# Reading a Histidine-Lined Binding Site, One Mutation at a Time

A histidine in the middle of a strand gives this site its character: it is polar, aromatic and able to hydrogen-bond, and a second histidine lies two positions along. The target is a HIT family protein from Shewanella, the family being named for its histidine triad. All structures and outcomes here are computed by a prediction model; none has been measured in an assay.

Target sequence: MTCLFCKINKGTFPCISIYENNHCHVIVDKFKLNKGHLLVISKHHQQSITQLSQKERSQLINTASKVIIAMKEVSQEIKDVHLLINDGPGAYQHIPHVHLHLIPRYQFDLPILITNIFTRYMNPFNYKTNKKIQCWAHQLSHHIKVNSNDETNC

Starting binder sequence: MDPKELFLEQAIAKVKDGRKRRLLRILFFAYRKIKRFAKKSEGMERESLDIAAQILYQEMVQLLNQ

Modelled complex:
């Protein structure tokens, strides 16, 4: 199996995992554009969202929505979030496995976004993440689990 | 020439406010470098750079419309 996202979903490639359900796996994007840049990855390997079932497509959006709510509750400085799917090579899809980008936006964040791009250029494969990203990921994961427990009561 | 780069170059040249024009030229320079680096990149890195270029383009267009 040569698909990076399949390896991540199987646990055979390192990632910082936030949340997982039967249809989706949410991870930190190692090539982040902004603080809190996440990927919502379909567990079913398909290149295009048009090849997923209706339930799989619905779970992609429902998972993204759940994560956005949790992100804003954990990090109140988040203003808004880009939800973006590159579907197809003409739309700049470079990994042929359905995934949705969640890119948080902050007030006056353009200089930071530009800086992140150019500093990442120096070391794009370094999997050492600072403790702040790992701590934030843990807080977000915990927050999502607490809200899911409310759904399972009774 | 990339149509988006041609549009930006022409639009920025018409900006009357000197501070705004200088900011837009800095952003345009960053945009062009990001696009060049994206062409030499693959996979997740290239996706991030392509998305970054699109975000930066949208920011410049918003600033031009102010």

The histidine is H99 of the target, and its neighbor is H101. Loop residues N86, Y92, Q93 and H94 lie close by. Further along are greasy surfaces: F31, L33 and L39 on one side, and L110, L113, I114, I117 and F118 on helices. R105 adds a positive charge.

The binder is a 66-residue minibinder that meets the target mainly through its helices 2 and 3. On helix 3, E47 hydrogen-bonds to H99 and H101, while E59 forms a salt bridge with R105. Helix 2 lays L27, A30, I34 and F37 along the target's helices. Each variant below is compared with the baseline, the best design so far, and replaces it only if predicted to be better.

1. What happens when two greasy binder residues turn polar, in I34Q + I55T? In the baseline, I34 on helix 2 sits against the target's I117 and F118, and I55 on helix 3 against H82 and L113. The variant is predicted to bind far worse, so the baseline stays. The model places neither new side chain reliably, so there are no new contacts to read. A plausible reason is that both mutations put polar groups where the target offers largely nonpolar surface.

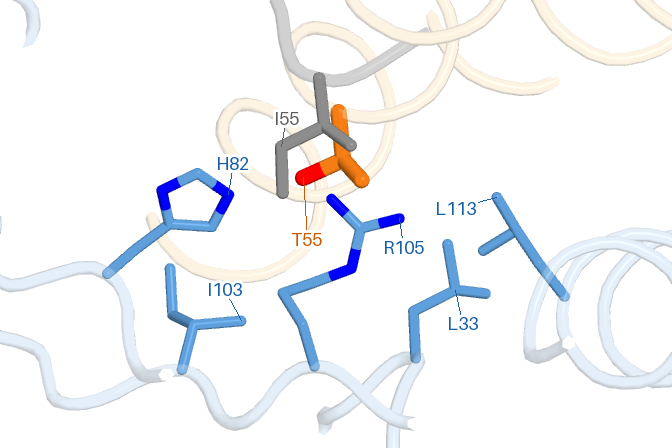
Close-up of I55T, with the old side chain in gray, the new one in orange and target residues L33, H82, I103, R105 and L113 in blue. Throughout, dashed lines are the polar contacts of just the one model drawn; the text counts only contacts that most of the models share.

2. Can three polar positions on helix 3 be resized, as in S48N + D50E + E59D? S48 hydrogen-bonds to the backbone of F31 and touches L33; D50 touches Y92 and hydrogen-bonds to H94; E59 pairs with R105 and lies on L110. In silico the variant is about level with the baseline, which is kept. N48 adds a hydrogen bond to D29, E50 loses the one to H94, and D59 keeps its salt bridge. The gain and the loss may roughly offset each other.

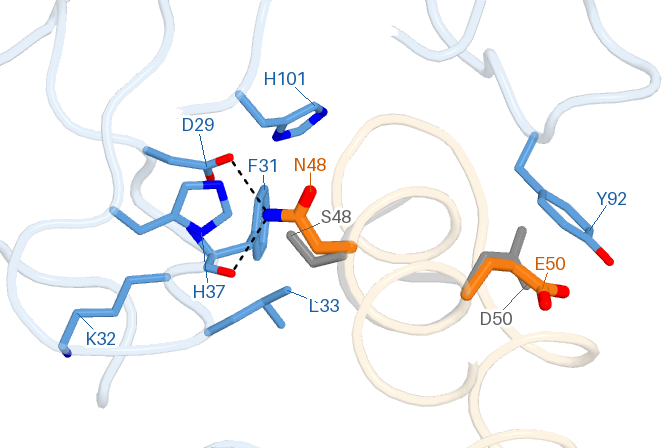
Close-up of S48N and D50E, with target residues D29, F31, K32, L33, H37, Y92 and H101 drawn.

3. Does the histidine region accept a positive charge in place of a negative one? The variant is R46H + E47R + Q58G. R46 rests on H94, E47 bonds with H99, H101 and the backbone of H94, and Q58 only grazes H82. This variant underperforms the baseline by a wide margin in silico and is dropped. None of the three new residues has a dependable modelled position. Reversing the charge at 47 probably removes a good partner for the histidines, though the other two mutations may contribute.

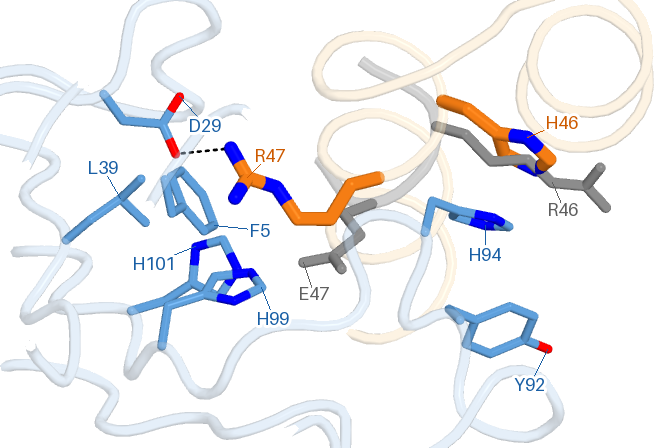
Close-up of E47R and R46H, with target residues F5, D29, L39, Y92, H94, H99 and H101 drawn.

4. How much does helix 2 depend on its larger side chains? In L27A + F37L + G43S, L27 starts against L110, F37 against Y121, and loop residue G43 just touches H94 and I95. The prediction shows practically no change, and the baseline carries on. A27 now only grazes I114, L37 has no lasting target contact, and S43 adds a light touch on L4. Meanwhile L56 moves from L110 to I114, and E47 rests on H99 and H101. Such shifts may make up for the trimmed side chains.

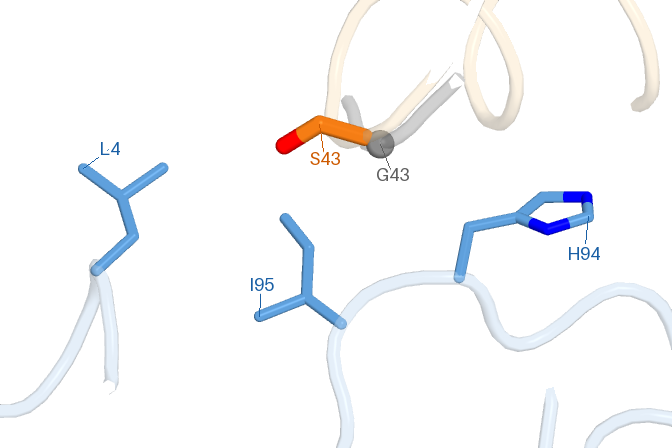
Close-up of G43S, with target residues L4, H94 and I95 drawn.

5. Is a shorter acid as good beside the histidines? The variant is R46Q + E47D + L49V, starting from R46 on H94, E47 with its histidine hydrogen bonds, and L49 lightly touching I117 and R120. It comes out behind in the prediction, and the baseline holds. Yet D47 keeps its bonds to H99, H101 and the backbone of H94, Q46 gains one to H94, and V49 reaches Y121. The visible losses are next door: S48 trades the F31 backbone and L33 for D29, and I55 leaves L113. Those losses may matter, but the contacts do not settle which mutation is responsible.

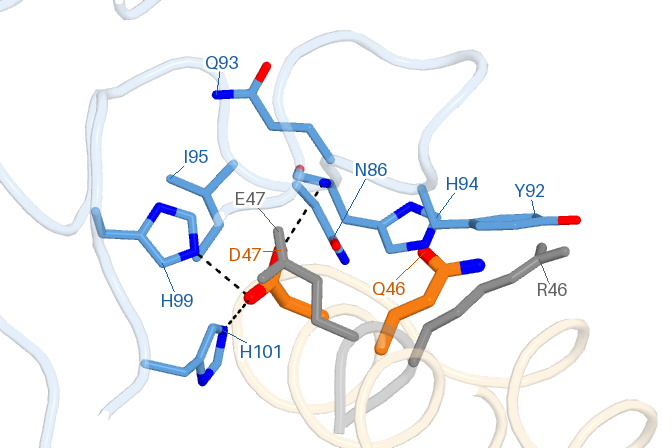
Close-up of E47D and R46Q, with target residues N86, Y92, Q93, H94, I95, H99 and H101 drawn.

6. Can a smaller, more polar residue fill the place of I51? In E45R + I51T, E45 begins against F31, and I51 nestles among L33, L84 and H101. The variant is predicted to bind worse and is not carried forward. R45 keeps F31, adds Y121 and makes a hydrogen bond to it through its own backbone. T51 keeps only L33, with a new hydrogen bond to N86. The lost nonpolar contact at 51 is a likely cause, although E45R cannot be cleared.

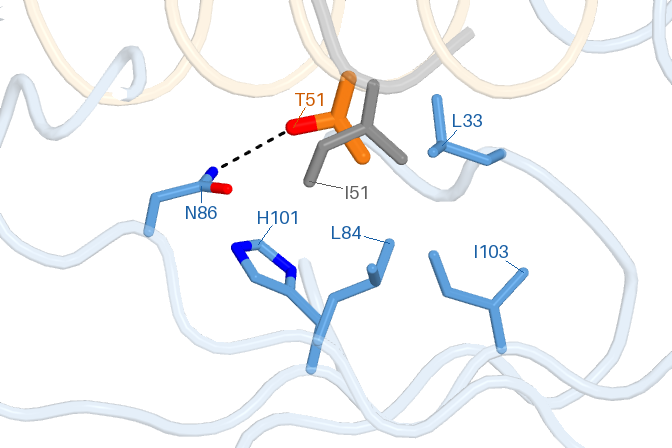
Close-up of I51T, with target residues L33, L84, N86, H101 and I103 drawn.

7. What if a flexible methionine becomes leucine while a serine becomes asparagine? In M44L + S48N, M44 touches L4, F5, F31 and I95, and S48 bonds to the F31 backbone and lies on L33. This variant outperforms the baseline in silico and becomes the new baseline. L44 lets go of L4 and F5 but meets D29 and L39, keeping F31 and I95. N48 keeps the old contacts and adds a hydrogen bond to D29. S48N also appeared in a variant that was merely level, so the pairing with leucine may matter.

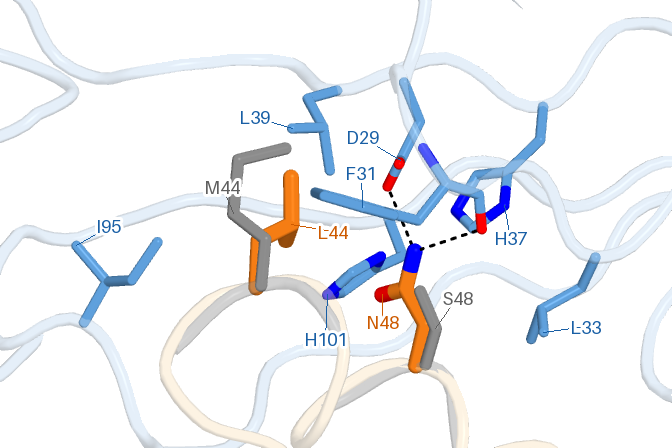
Close-up of M44L and S48N, with target residues D29, F31, L33, H37, L39, I95 and H101 drawn.

8. Do threonine at 50 and glutamine at 55 suit the new baseline? The variant is K4F + D50T + I55Q. K4 on helix 1 grazes Y92, D50 touches Y92 and bonds to H94, and I55 now lightly meets H82 and R105. The mutations are predicted to weaken binding, so the baseline is unchanged. F4 loses its target contact, T50 keeps Y92 but not the H94 bond, and Q55 grazes I103 and L113. D50E lost the same bond in a level variant, so a polar group at 55 beside nonpolar residues may weigh more here.

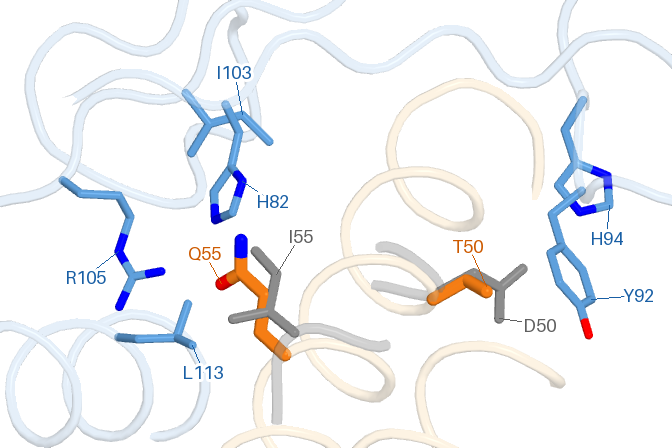
Close-up of D50T and I55Q, with target residues H82, Y92, H94, I103, R105 and L113 drawn.

9. Would a greasy residue at 45 pay off if 55 becomes threonine? In E45V + I55T, E45 starts on F31, and I55 lightly touches H82 and R105. The variant falls behind the baseline in the prediction, and the baseline remains. V45 touches both F31 and Y121, while T55 grazes only R105. E47 also exchanges its bond to N86 for one to the H94 backbone. The smaller, more polar residue at 55 may be the weak point, but the two mutations are not separated.

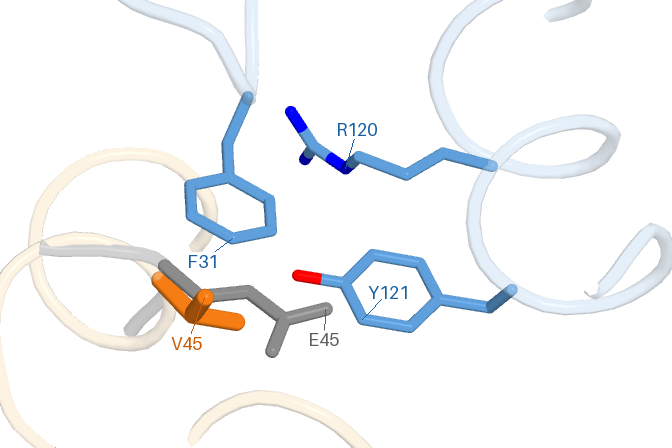
Close-up of E45V, with target residues F31, R120 and Y121 drawn.

10. Can leucine replace asparagine near F31 and L33? In L27M + N48L, L27 lightly touches L110 and I114, and N48 bonds to D29 and to the F31 backbone while lying on L33. Predicted binding drops sharply, and the baseline stays. M27 now grazes only L110. L48 rests on F31 and L33 but makes neither hydrogen bond, and L44 loses D29. Leucine's side chain cannot hydrogen-bond, which probably explains part of the drop.

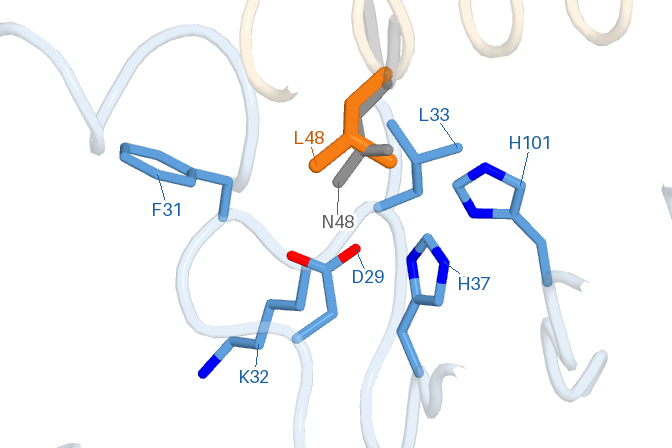
Close-up of N48L, with target residues D29, F31, K32, L33, H37 and H101 drawn.

11. Does position 50 need its charge? The variant is I26F + D50Q, where I26 has no lasting target contact, and D50 touches Y92 and bonds to H94. It comes out ahead in the prediction and is the new baseline. Q50 keeps both of its predecessor's contacts, F26 lightly touches I114, and L44 lets go of I95. The neutral amide evidently can still hydrogen-bond here, but these small changes do not really explain the gain.

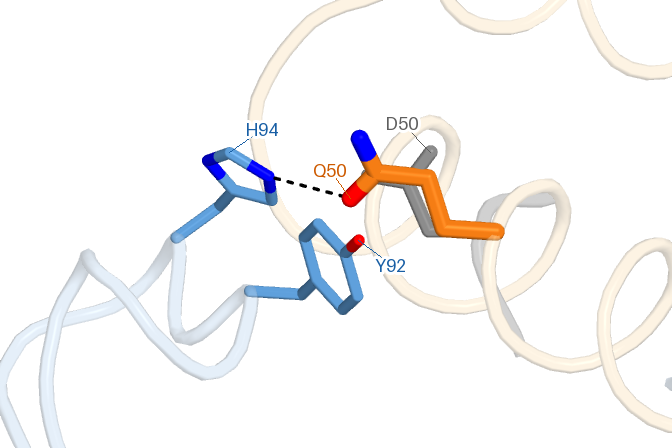
Close-up of D50Q, with target residues Y92 and H94 drawn.

12. What follows when 27 becomes aromatic and two charged residues change size? In L27Y + R46K + E59D, L27 lies on L110, R46 on H94, and E59 pairs with R105 while touching L110. The trio is predicted to strengthen binding and is carried forward as the baseline. Y27 covers both L110 and I114, K46 stays on H94, and D59 keeps the salt bridge, though it sits near the like-charged D109. L44 also regains I95, and N48 gains F31. The larger aromatic ring may help, but no single mutation is isolated.

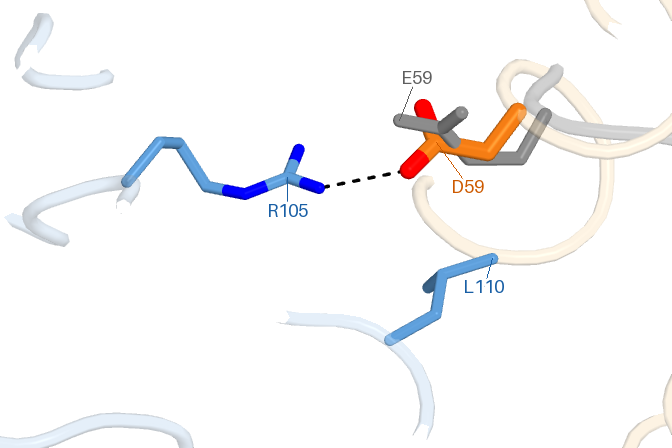
Close-up of E59D, with target residues R105 and L110 drawn.

13. Can greasy contact stand in for hydrogen bonds? In S41L + E47M, loop residue S41 bonds to Y121, and E47 bonds to N86, H99, H101 and the H94 backbone. The variant is predicted to bind worse, leaving the baseline in place. L41 rests on Y121, and M47 touches N86, Q93, H94 and H99, but both residues' hydrogen bonds are gone. Methionine offers no carboxylate, a likely handicap among these polar partners.

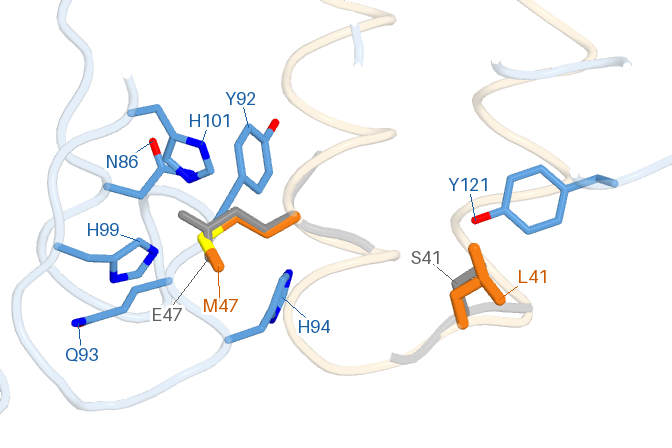
Close-up of E47M and S41L, with target residues N86, Y92, Q93, H94, H99, H101 and Y121 drawn.

14. What if both acids on helix 3 that face the target lose their charge? In E47G + D59N, E47 holds its network around the histidines, and D59 pairs with R105, touches L110 and lies near D109. The variant underperforms in silico, and the baseline stands. G47 only grazes N86, Y92 and H94, and N59 keeps L110 without the salt bridge. Losing two sets of polar contacts is a reasonable explanation, with their shares unknown.

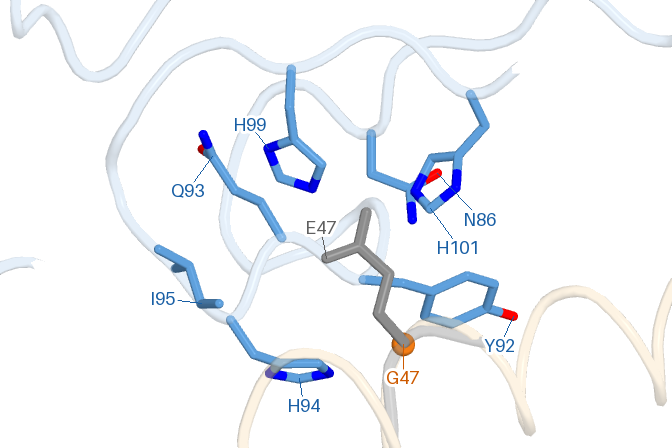
Close-up of E47G, with target residues N86, Y92, Q93, H94, I95, H99 and H101 drawn.

15. Is a still larger ring useful at 27 when 47 and 51 shrink? In Y27W + E47S + I51T, Y27 lies on L110 and I114, E47 bonds around the histidines, and I51 fits against L33, L84 and H101. This one is predicted to bind far worse, and the baseline is retained. W27 keeps only L110, S47 bonds just to the Y92 backbone, and T51 keeps only L33. All three positions lose contact, so the drop probably has more than one source.

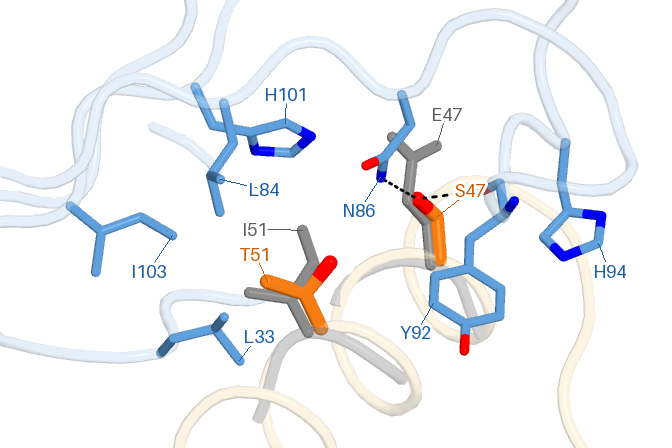
Close-up of E47S and I51T, with target residues L33, L84, N86, Y92, H94, H101 and I103 drawn.

16. Does a new greasy contact at the rim help? In R22K + Q54M, neither R22 nor Q54 has a lasting contact with the target. The prediction hardly moves, and the baseline is kept. K22 still makes no contact, while M54 now rests on Y92. One added touch at the edge may simply be worth little.

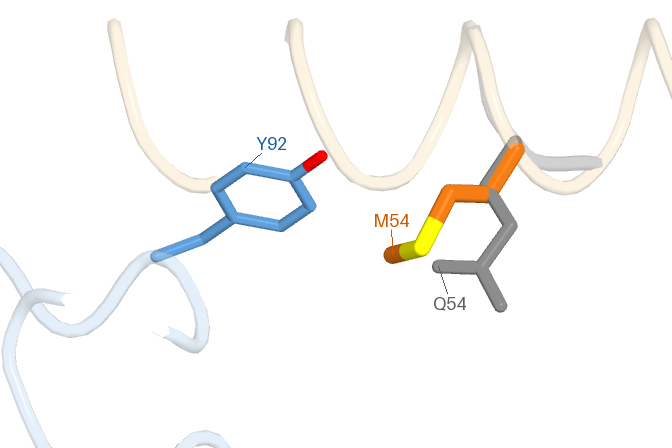
Close-up of Q54M, with target residue Y92 drawn.

17. Do residues away from the target matter? In E42G + Q62A, loop residue E42 and helix 3 residue Q62 both lack lasting target contacts. The variant is about even with the baseline in silico and does not replace it. Neither new residue gains a contact, though E47 loses its bond to the H94 backbone. The near-tie fits two positions that take little direct part in the interface.

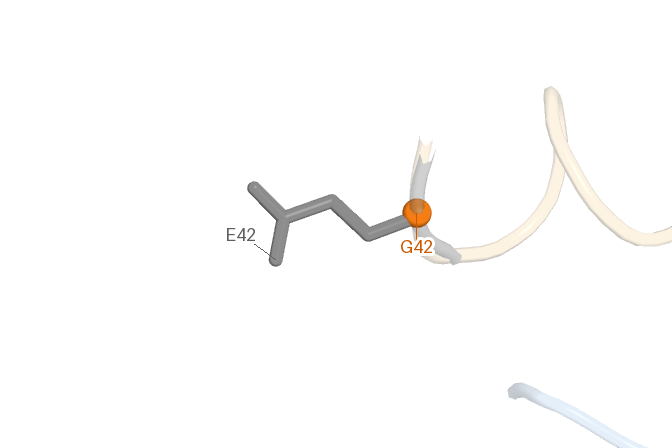
Close-up of E42G, where no target residue is close enough to be drawn.

The overall best is therefore the baseline set by L27Y + R46K + E59D, which also carries M44L, S48N, I26F and D50Q. It is predicted to bind far better than the starting design.

Final binder sequence: MDPKELFLEQAIAKVKDGRKRRLLRFYFFAYRKIKRFAKKSEGLEKENLQIAAQILYQDMVQLLNQ

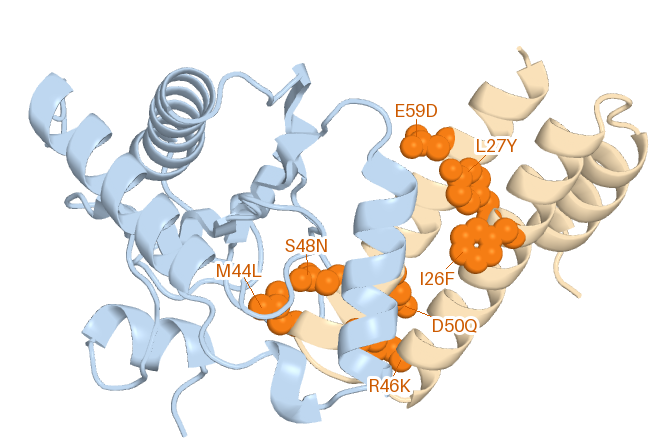
The whole final complex, with the target in pale blue, the binder in pale orange and the side chains that differ from the start as orange spheres.

What does this target want from a binder? Around H99 and H101, the predictions favor glutamate at 47: arginine, aspartate, methionine, glycine and serine there all appear in variants that fall behind, though always with other mutations. Next to it, 48 suits a side chain that can hydrogen-bond to D29 and the F31 backbone; asparagine does so, and leucine does not. Position 50 accepts glutamine, which keeps Y92 and H94.

The greasy contacts need bulk without polarity. Isoleucine at 51 fits L33, L84 and H101, and both variants with threonine there lose ground. Isoleucine at 55 also looks preferable to threonine or glutamine, and leucine at 44 suits F31, L39 and I95. At 27, tyrosine appears in a predicted gain, while methionine and tryptophan appear in large predicted losses; alanine was level in the earlier background, so size alone is not the rule.

At 59, an acid opposite R105 is favored: aspartate serves, while asparagine gives up the salt bridge. What to avoid, then, is losing the acid at 47 or 59, placing polar groups against the nonpolar patches, and expecting much from positions such as 22, 42, 54 and 62, where the tested changes barely move the prediction. Because every variant combines mutations, these are leanings rather than proofs.